# Editing a helical minibinder against AcpP2

The target, AcpP2 from Polyangiales: MNRQEIFDLIARHAREVLPELEQHRFQDSDRLQDLGANSVDRAEIVMLTLESLSLKIPRVETFGPSNIGELADLLHAKLRGA

The starting binder, 82 residues long: SVAEAAARALEATKNFVDVLQSGDATKDDVIDSDNAFVRKLKAFQREVRTTNASPGDKEILRKLIPLLAQQNYEAQLNVLEQ

Backbone model:
């Protein structure tokens, strides 16, 4: 799965968790908290994304990124190293 | 009910912390207990939003959600520190 496909997957789960984002055009620089995701929403989005990727890592390993683009980069790297 | 959802969220929070403190938890144990926490806290949040509880009870319940999320977050950071 390439980086863009991972980015699109994050966006899909964000829309599932926060339906008000249905029409939002996601950008690499977007931060989930700025889009209205509270800490519970963000945890859920990450959990769903890891499940969709079949990536069995502790969620804490996803805590470094500052935005959705960096999260996609991190998950892409984790998939290559898994 | 909101009370059942609160109890399950509290239990899931405690169970995650207990898993980390056990000293013999596997990576799968950490992931599974964290996933359970996320699902139960999300369910609790949903119940608080829809409950007919008194305004005072709703305020107490709303404050509990970020407290449990913070407890989980701090426990997650201990995983990084080894």
């Amino acid at each position: 799965m390439n980086r863009q496909e991972i980015f699109d997957l994050i966006a899909r789960h964000a829309r599932e968790v926060l339906p008000e984002l249905e029409q939002h055009r996601f950008q690499d620089s977007d931060r989930l908290q700025d889009l209205g995701a509270n800490s519970v929403d963000r945890a859920e989005i990450v959990m769903l994304t890891l499940e969709s990727l079949s990536l069995k890592i502790p969620r804490v390993e996803t805590f470094g990124p500052s935005n959705i683009g960096e999260l996609a980069d991190l998950l892409h790297a984790k998939l290559r190293g898994a | 009910s909101v009370a059942e959802a609160a109890a399950r969220a509290l239990e899931a929070t405690k169970n995650f912390v207990d898993v980390l403190q056990s000293g013999d938890a596997t990576k799968d144990d950490v992931i599974d207990s964290d996933n359970a926490f996320v699902r139960k806290l999300k369910a609790f949040q949903r119940e608080v939003r829809t409950t007919n509880a008194s305004p005072g009870d709703k305020e107490i319940l709303r404050k509990l959600i970020p407290l449990l999320a913070q407890q989980n977050y701090e426990a997650q950071l201990n995983v990084l520190e080894q």

The site on the target combined a helical stretch from Ser39 to Glu51 with a segment running through Lys56, Ile57, Pro58, Arg59, Val60 and Phe63. The binder's second helix lay across both, while its third reached target Arg59, Val60 and Phe63.

All structures and binding effects here, however plausible, were computed and not measured. Each design was compared with the parent sequence, meaning the best binder up to that point.

## Design 1

The model suggested that asparagine 72 to aspartate with tyrosine 73 to methionine greatly loosened binding. Both on the third helix, Asp72 turned a hydrogen bond with target Arg59 into a salt bridge, and Met73 still met target Phe63. Binder Asp28 lost its salt bridge to target Lys56, but the local contacts did not explain so large a drop.

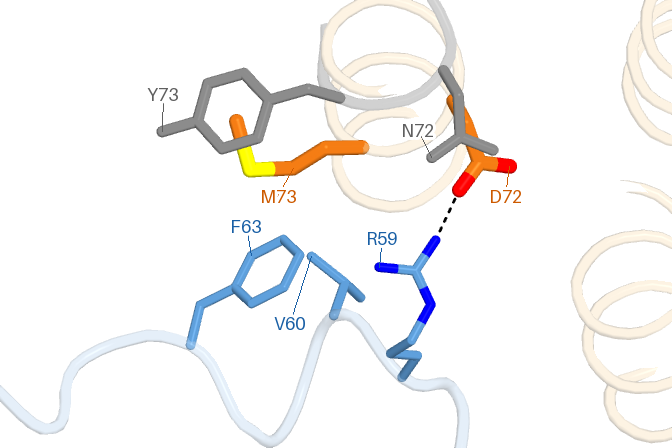
Asparagine 72 to aspartate and tyrosine 73 to methionine near target Arg59, Val60 and Phe63, with old side chains gray, new ones orange and target residues blue. The close-ups each come from a single predicted structure, whose polar contacts are dashed; the text goes by what most predictions agree on, which may be fewer bonds.

## Design 2

The predicted outcome of lysine 27 to alanine with lysine 42 to glutamate was essentially no change. On the second helix, Ala27 no longer reached target Pro58, and Glu42 gave up salt bridges to target Asp41 and Glu44, putting like charge beside the latter. Those bridges were apparently worth little.

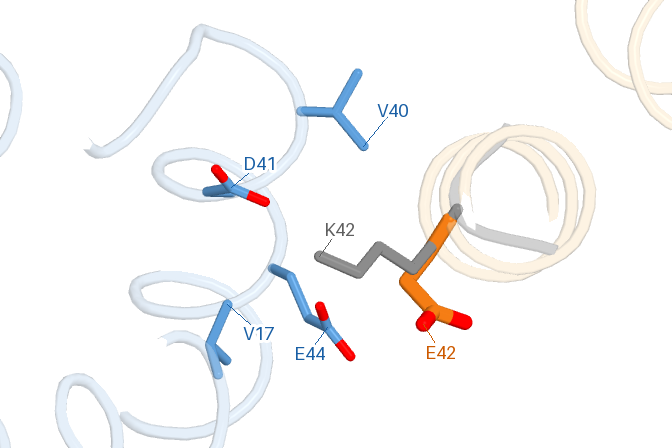
Lysine 42 to glutamate near target Val40, Asp41 and Glu44.

## Design 3

With aspartate 34 to tryptophan and glutamine 76 to proline, the binder was expected to bind far less tightly. Trp34 leaned on target Arg59 without the former salt bridge, Pro76 lost target Val60 and Phe63, and the pose shifted. Either the missing charge or a helix-disrupting proline could have been responsible.

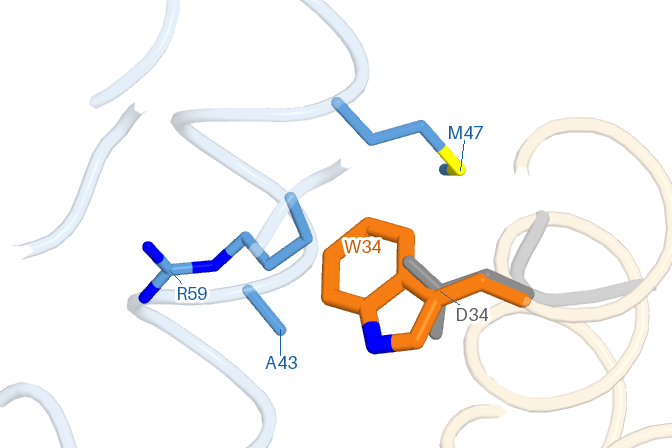
Aspartate 34 to tryptophan near target Ala43, Met47 and Arg59.

## Design 4

The modeled complex suggested that aspartate 32 to glutamate with arginine 39 to glutamate weakened binding sharply. Glu32 lost the salt bridge to target Lys56. Arg39 had lain against target Met47 and paired with target Glu51, whereas Glu39 only grazed the methionine and carried a charge likely to repel Glu51.

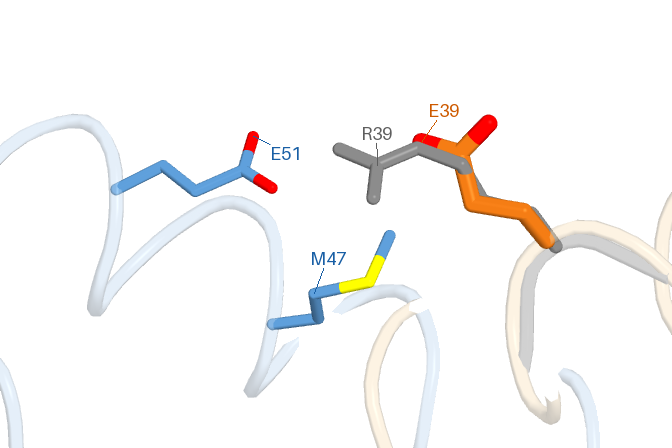
Arginine 39 to glutamate near target Met47 and Glu51.

## Design 5

For glutamine 45 to glycine with leucine 80 to valine, the computed outcome was a loss. Gly45 could not make the hydrogen bond to target Asn38, and glycine also tends to destabilize helices. Val80 still touched target Val60, though neighboring binder Val79 no longer did.

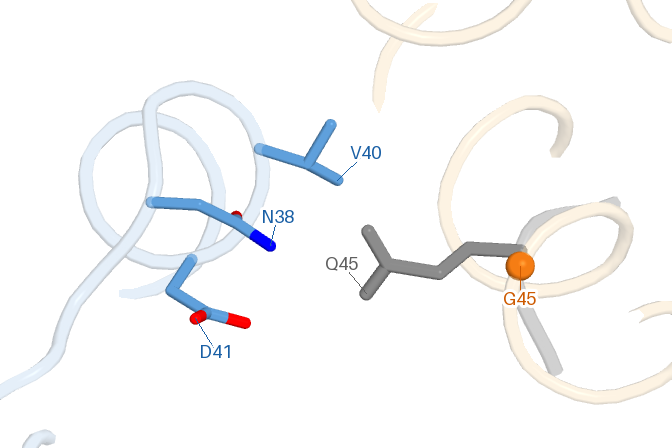
Glutamine 45 to glycine near target Asn38, Val40 and Asp41.

## Design 6

With isoleucine 65 to leucine and tyrosine 73 to histidine, the binder was expected to hold about as tightly. Ile65 had only brushed target Val40, so Leu65 gave up little by losing it. His73 took over the tyrosine's contact with target Phe63.

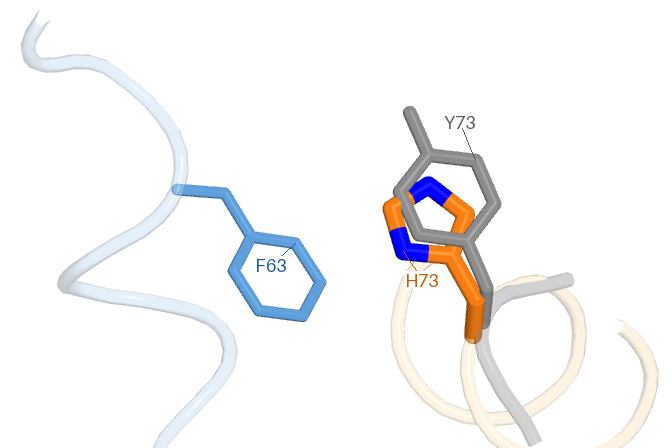
Tyrosine 73 to histidine beside target Phe63.

## Design 7

Modeling suggested that aspartate 34 to tryptophan with glutamine 45 to serine greatly loosened binding. No reliable arrangement of the complex emerged, so the new contacts were unknown. The edits removed the side chains that had bonded to target Arg59 and Asn38, on opposite sides of the site.

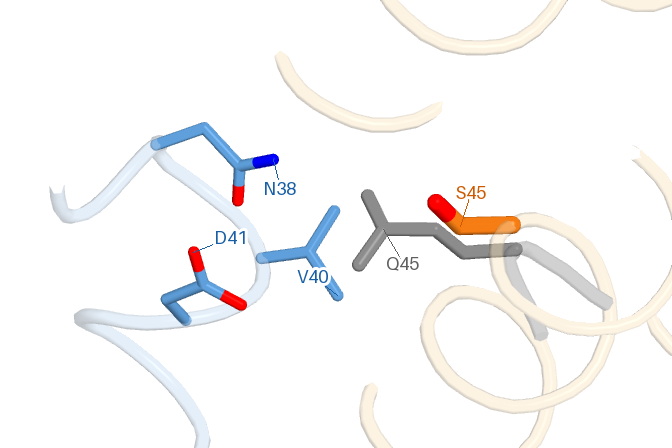
Glutamine 45 to serine, laid onto the parent's pose, near target Asn38, Val40 and Asp41.

## Design 8

The predicted outcome of aspartate 34 to tryptophan with arginine 39 to leucine was a large loss. The new side chains still touched target Arg59 and Met47, respectively, but the salt bridges to target Arg59 and Glu51 were gone. Hydrophobic contact seemed a poor substitute for these charge pairs.

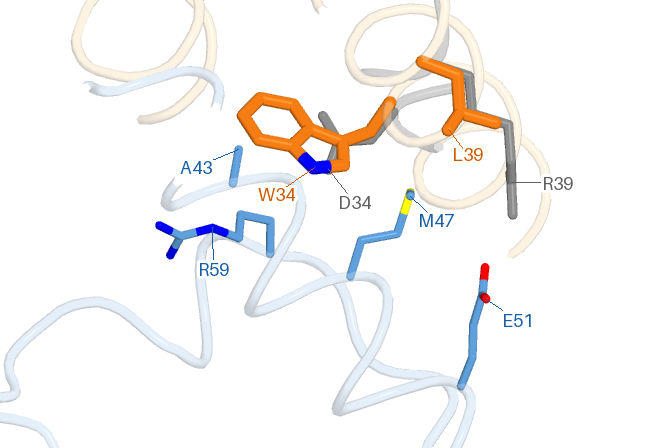
Aspartate 34 to tryptophan and arginine 39 to leucine near target Met47, Glu51 and Arg59.

## Design 9

With isoleucine 65 to valine and leucine 80 to arginine, expected binding stayed about the same. Val65 remained at the fringe of target Val40. Arg80, near the binder's end, kept the contact with target Val60, plausibly through the aliphatic part of its side chain.

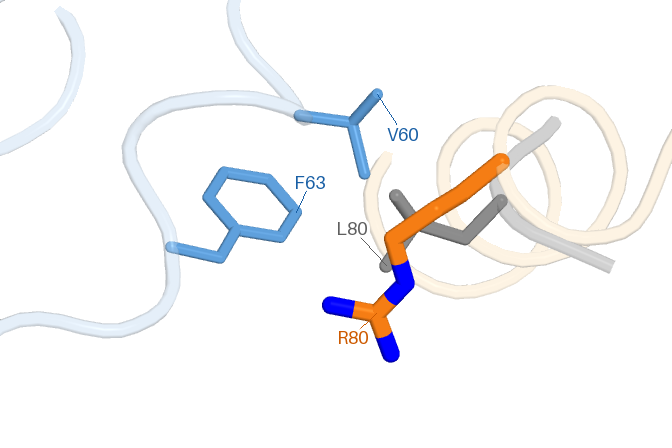
Leucine 80 to arginine near target Val60 and Phe63.

## Design 10

The model suggested that isoleucine 31 to valine with aspartate 34 to glutamate loosened binding. Val31 retained target Lys56, Ile57 and Pro58, while Glu34 kept the salt bridge to target Arg59 and added a backbone hydrogen bond. However, binder Asp28 lost target Lys56 and binder Asn72 lost Arg59, hinting that side-chain length mattered here.

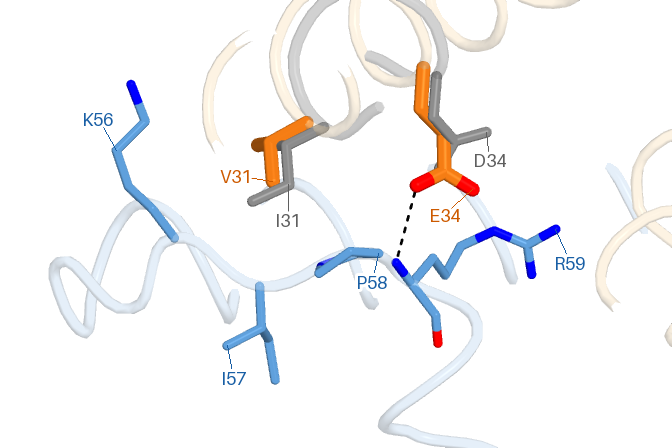
Isoleucine 31 to valine and aspartate 34 to glutamate against target Lys56, Ile57, Pro58 and Arg59.

## Design 11

For valine 38 to leucine with glutamine 45 to tyrosine, the computed outcome was a severe loss. The complex could not be placed with confidence. Val38 had nestled among target Ala43, Glu44 and Met47, where leucine's shape may have fitted poorly, but replacing the partner of target Asn38 could equally have been the cause.

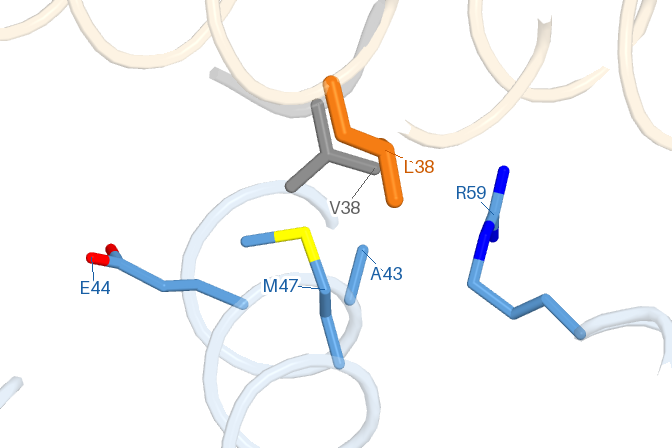
Valine 38 to leucine near target Ala43, Glu44, Met47 and Arg59.

## Design 12

With lysine 27 to leucine and proline 66 to aspartate, the binder was expected to bind more tightly. Leu27 offered target Pro58 a fully nonpolar partner in place of lysine, while binder Ile31 lost that contact. Neither residue at position 66 steadily touched the target, though removing proline may have steadied the third helix. The credit could not be divided, and both edits entered the parent sequence.

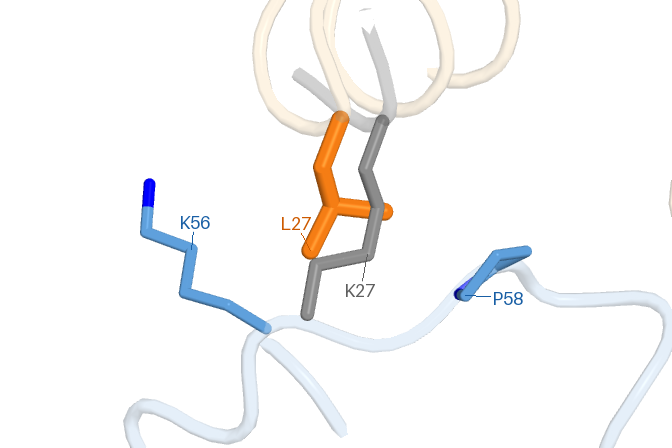
Lysine 27 to leucine near target Lys56 and Pro58.

## Design 13

The modeled complex suggested that isoleucine 31 to tyrosine with asparagine 35 to tyrosine weakened binding greatly. Tyr31 left target Ile57 and reached target Met47 and Leu50. Tyr35 kept Met47 and added a hydrogen bond to target Glu51. Binder Arg39 lost both Met47 and Glu51, apparently crowded out by the rings.

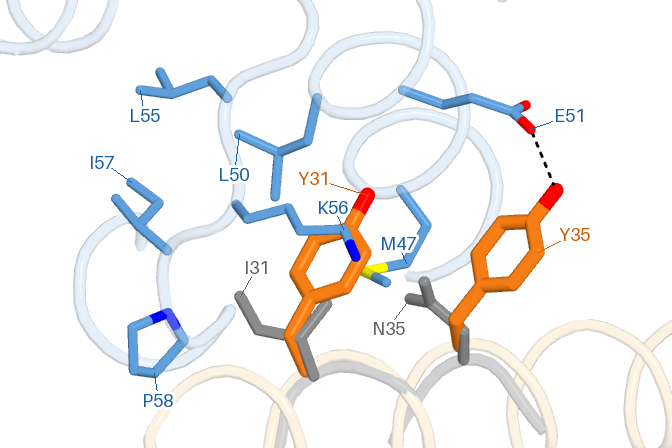
Isoleucine 31 and asparagine 35, each to tyrosine, near target Met47, Leu50, Glu51, Lys56 and Ile57.

## Design 14

The predicted outcome of valine 38 to isoleucine with tyrosine 73 to asparagine was little change. Ile38 kept valine's contacts and also reached target Arg59. Asn73 stayed against target Phe63 and hydrogen bonded to Arg59, suggesting that an aromatic ring was optional there.

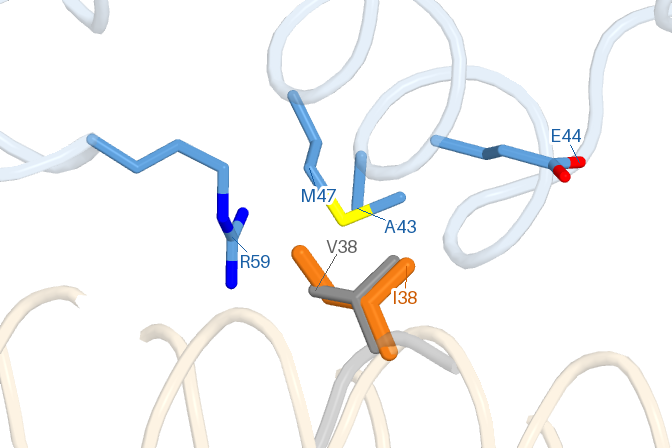
Valine 38 to isoleucine near target Ala43, Glu44, Met47 and Arg59.

## Design 15

With valine 38 to isoleucine and leucine 41 to phenylalanine, the binder was expected to hold far less tightly. Ile38 made the same contacts as in the previous design, which cast suspicion on Phe41. Like leucine, it touched target Val40, but binder Gln45 lost that residue. The ring may have been too bulky, at least beside Ile38.

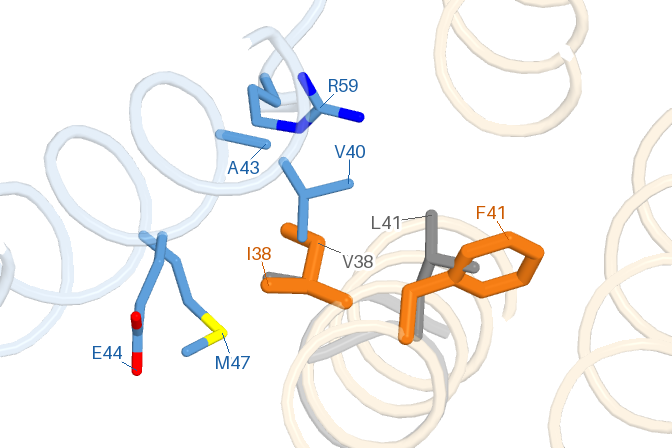
Valine 38 to isoleucine and leucine 41 to phenylalanine near target Val40, Ala43, Glu44 and Met47.

## Design 16

Modeling suggested that isoleucine 31 to glutamate with glutamine 76 to arginine loosened binding severely. No dependable pose was found. The edits put charges where neutral side chains had met target Lys56 and Ile57, and target Val60 and Phe63, respectively. These largely nonpolar contacts probably suited charged groups poorly.

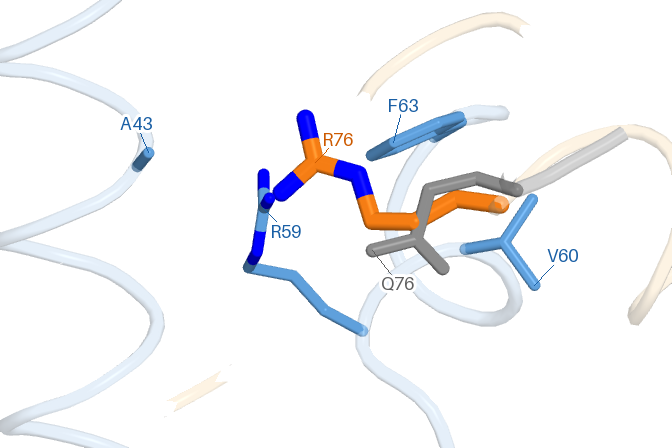
Glutamine 76 to arginine, laid onto the parent's pose, near target Arg59, Val60 and Phe63.

## Design 17

For lysine 42 to valine with asparagine 72 to alanine, the computed outcome was an improvement. Val42 still touched target Glu44 but gave up target Val40 and the salt bridges to Asp41 and Glu44. Ala72 lost the hydrogen bond to target Arg59. These losses did not explain the gain, although alanine's preference for helices may have helped. Both edits joined the parent sequence.

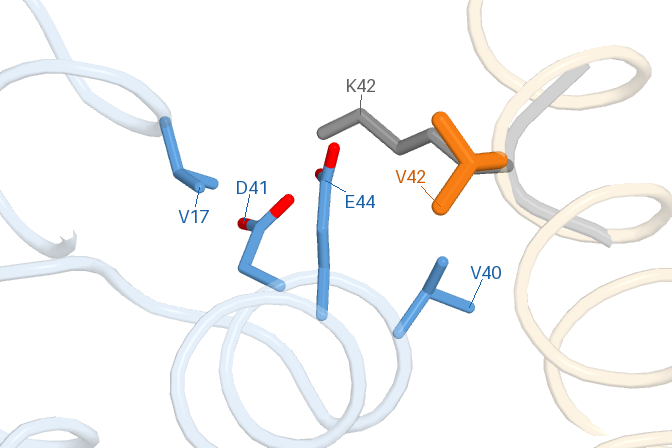
Lysine 42 to valine near target Val40, Asp41 and Glu44.

## Design 18

With glutamine 21 to lysine and glutamine 76 to methionine, the binder was expected to bind about as tightly. Position 21, on the first helix, made no steady target contact either way. Met76, flexible and neutral like glutamine, kept target Val60 and Phe63 and added Arg59.

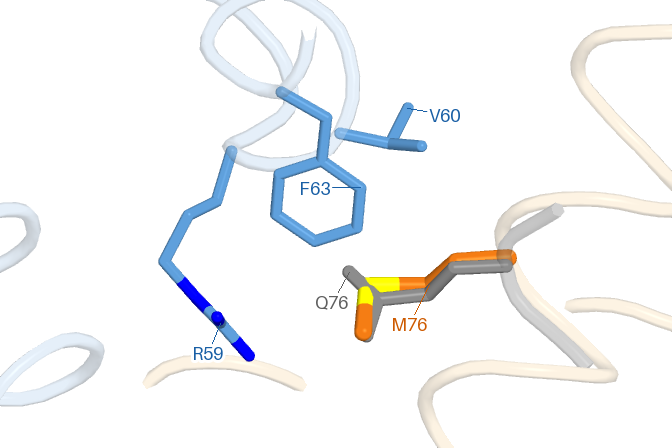
Glutamine 76 to methionine near target Arg59, Val60 and Phe63.

## Design 19

The model suggested that valine 38 to isoleucine with tyrosine 73 to asparagine left binding to the target much as in the updated parent sequence. Ile38 again added target Arg59 to valine's contacts. Asn73 kept target Phe63, this time without a hydrogen bond to Arg59.

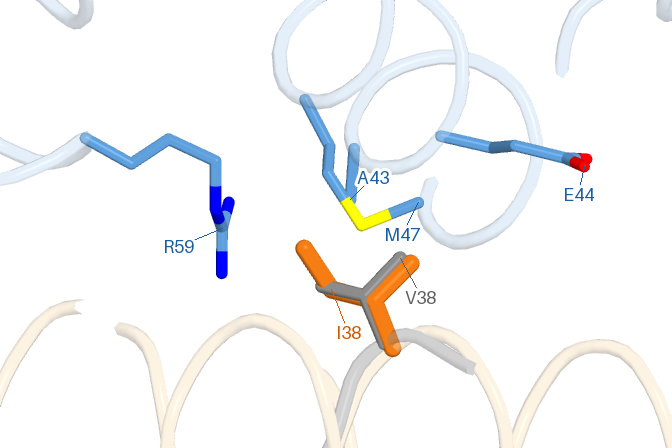
Valine 38 to isoleucine among target Ala43, Glu44, Met47 and Arg59.

## What the target wants

The best binder was design 17, which carried Leu27, Val42, Asp66 and Ala72. It had a confidently modeled interface and was predicted to bind far better than the starting binder.

Its sequence: SVAEAAARALEATKNFVDVLQSGDATLDDVIDSDNAFVRKLVAFQREVRTTNASPGDKEILRKLIDLLAQQAYEAQLNVLEQ

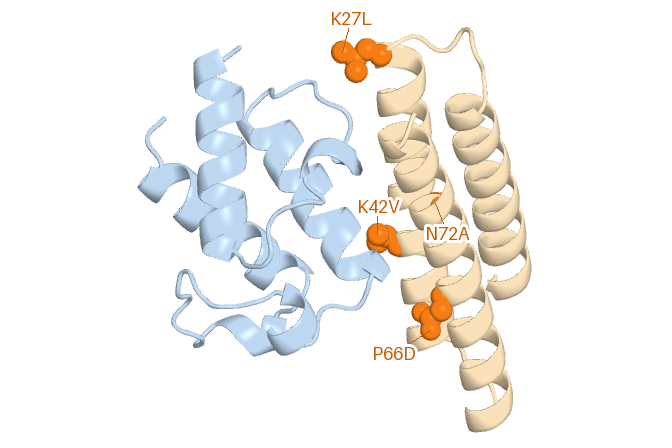
The whole final complex, with the target pale blue, the binder pale orange and side chains that differ from the start as orange spheres.

Although edits always came in pairs, the predictions favored a consistent pattern along the binder's second helix: Asp34 paired with target Arg59, Arg39 with target Glu51, and Gln45 hydrogen bonded to target Asn38. Around these they favored aliphatic side chains, with Leu27 on target Pro58, Ile31 on target Lys56 and Ile57, valine or isoleucine at 38 against target Ala43, Glu44 and Met47, and Leu41 on target Val40. Binder position 42 needed no positive charge.

On the third helix, the predictions favored glutamine or methionine at 76 against target Val60 and Phe63, accepted alanine at 72, and allowed some variety at 73 and 80. They argued against bulky rings at binder positions 31, 34, 35, 41 and 45, proline or arginine at 76, and any edit that cost Asp34 or Arg39 its charged partner.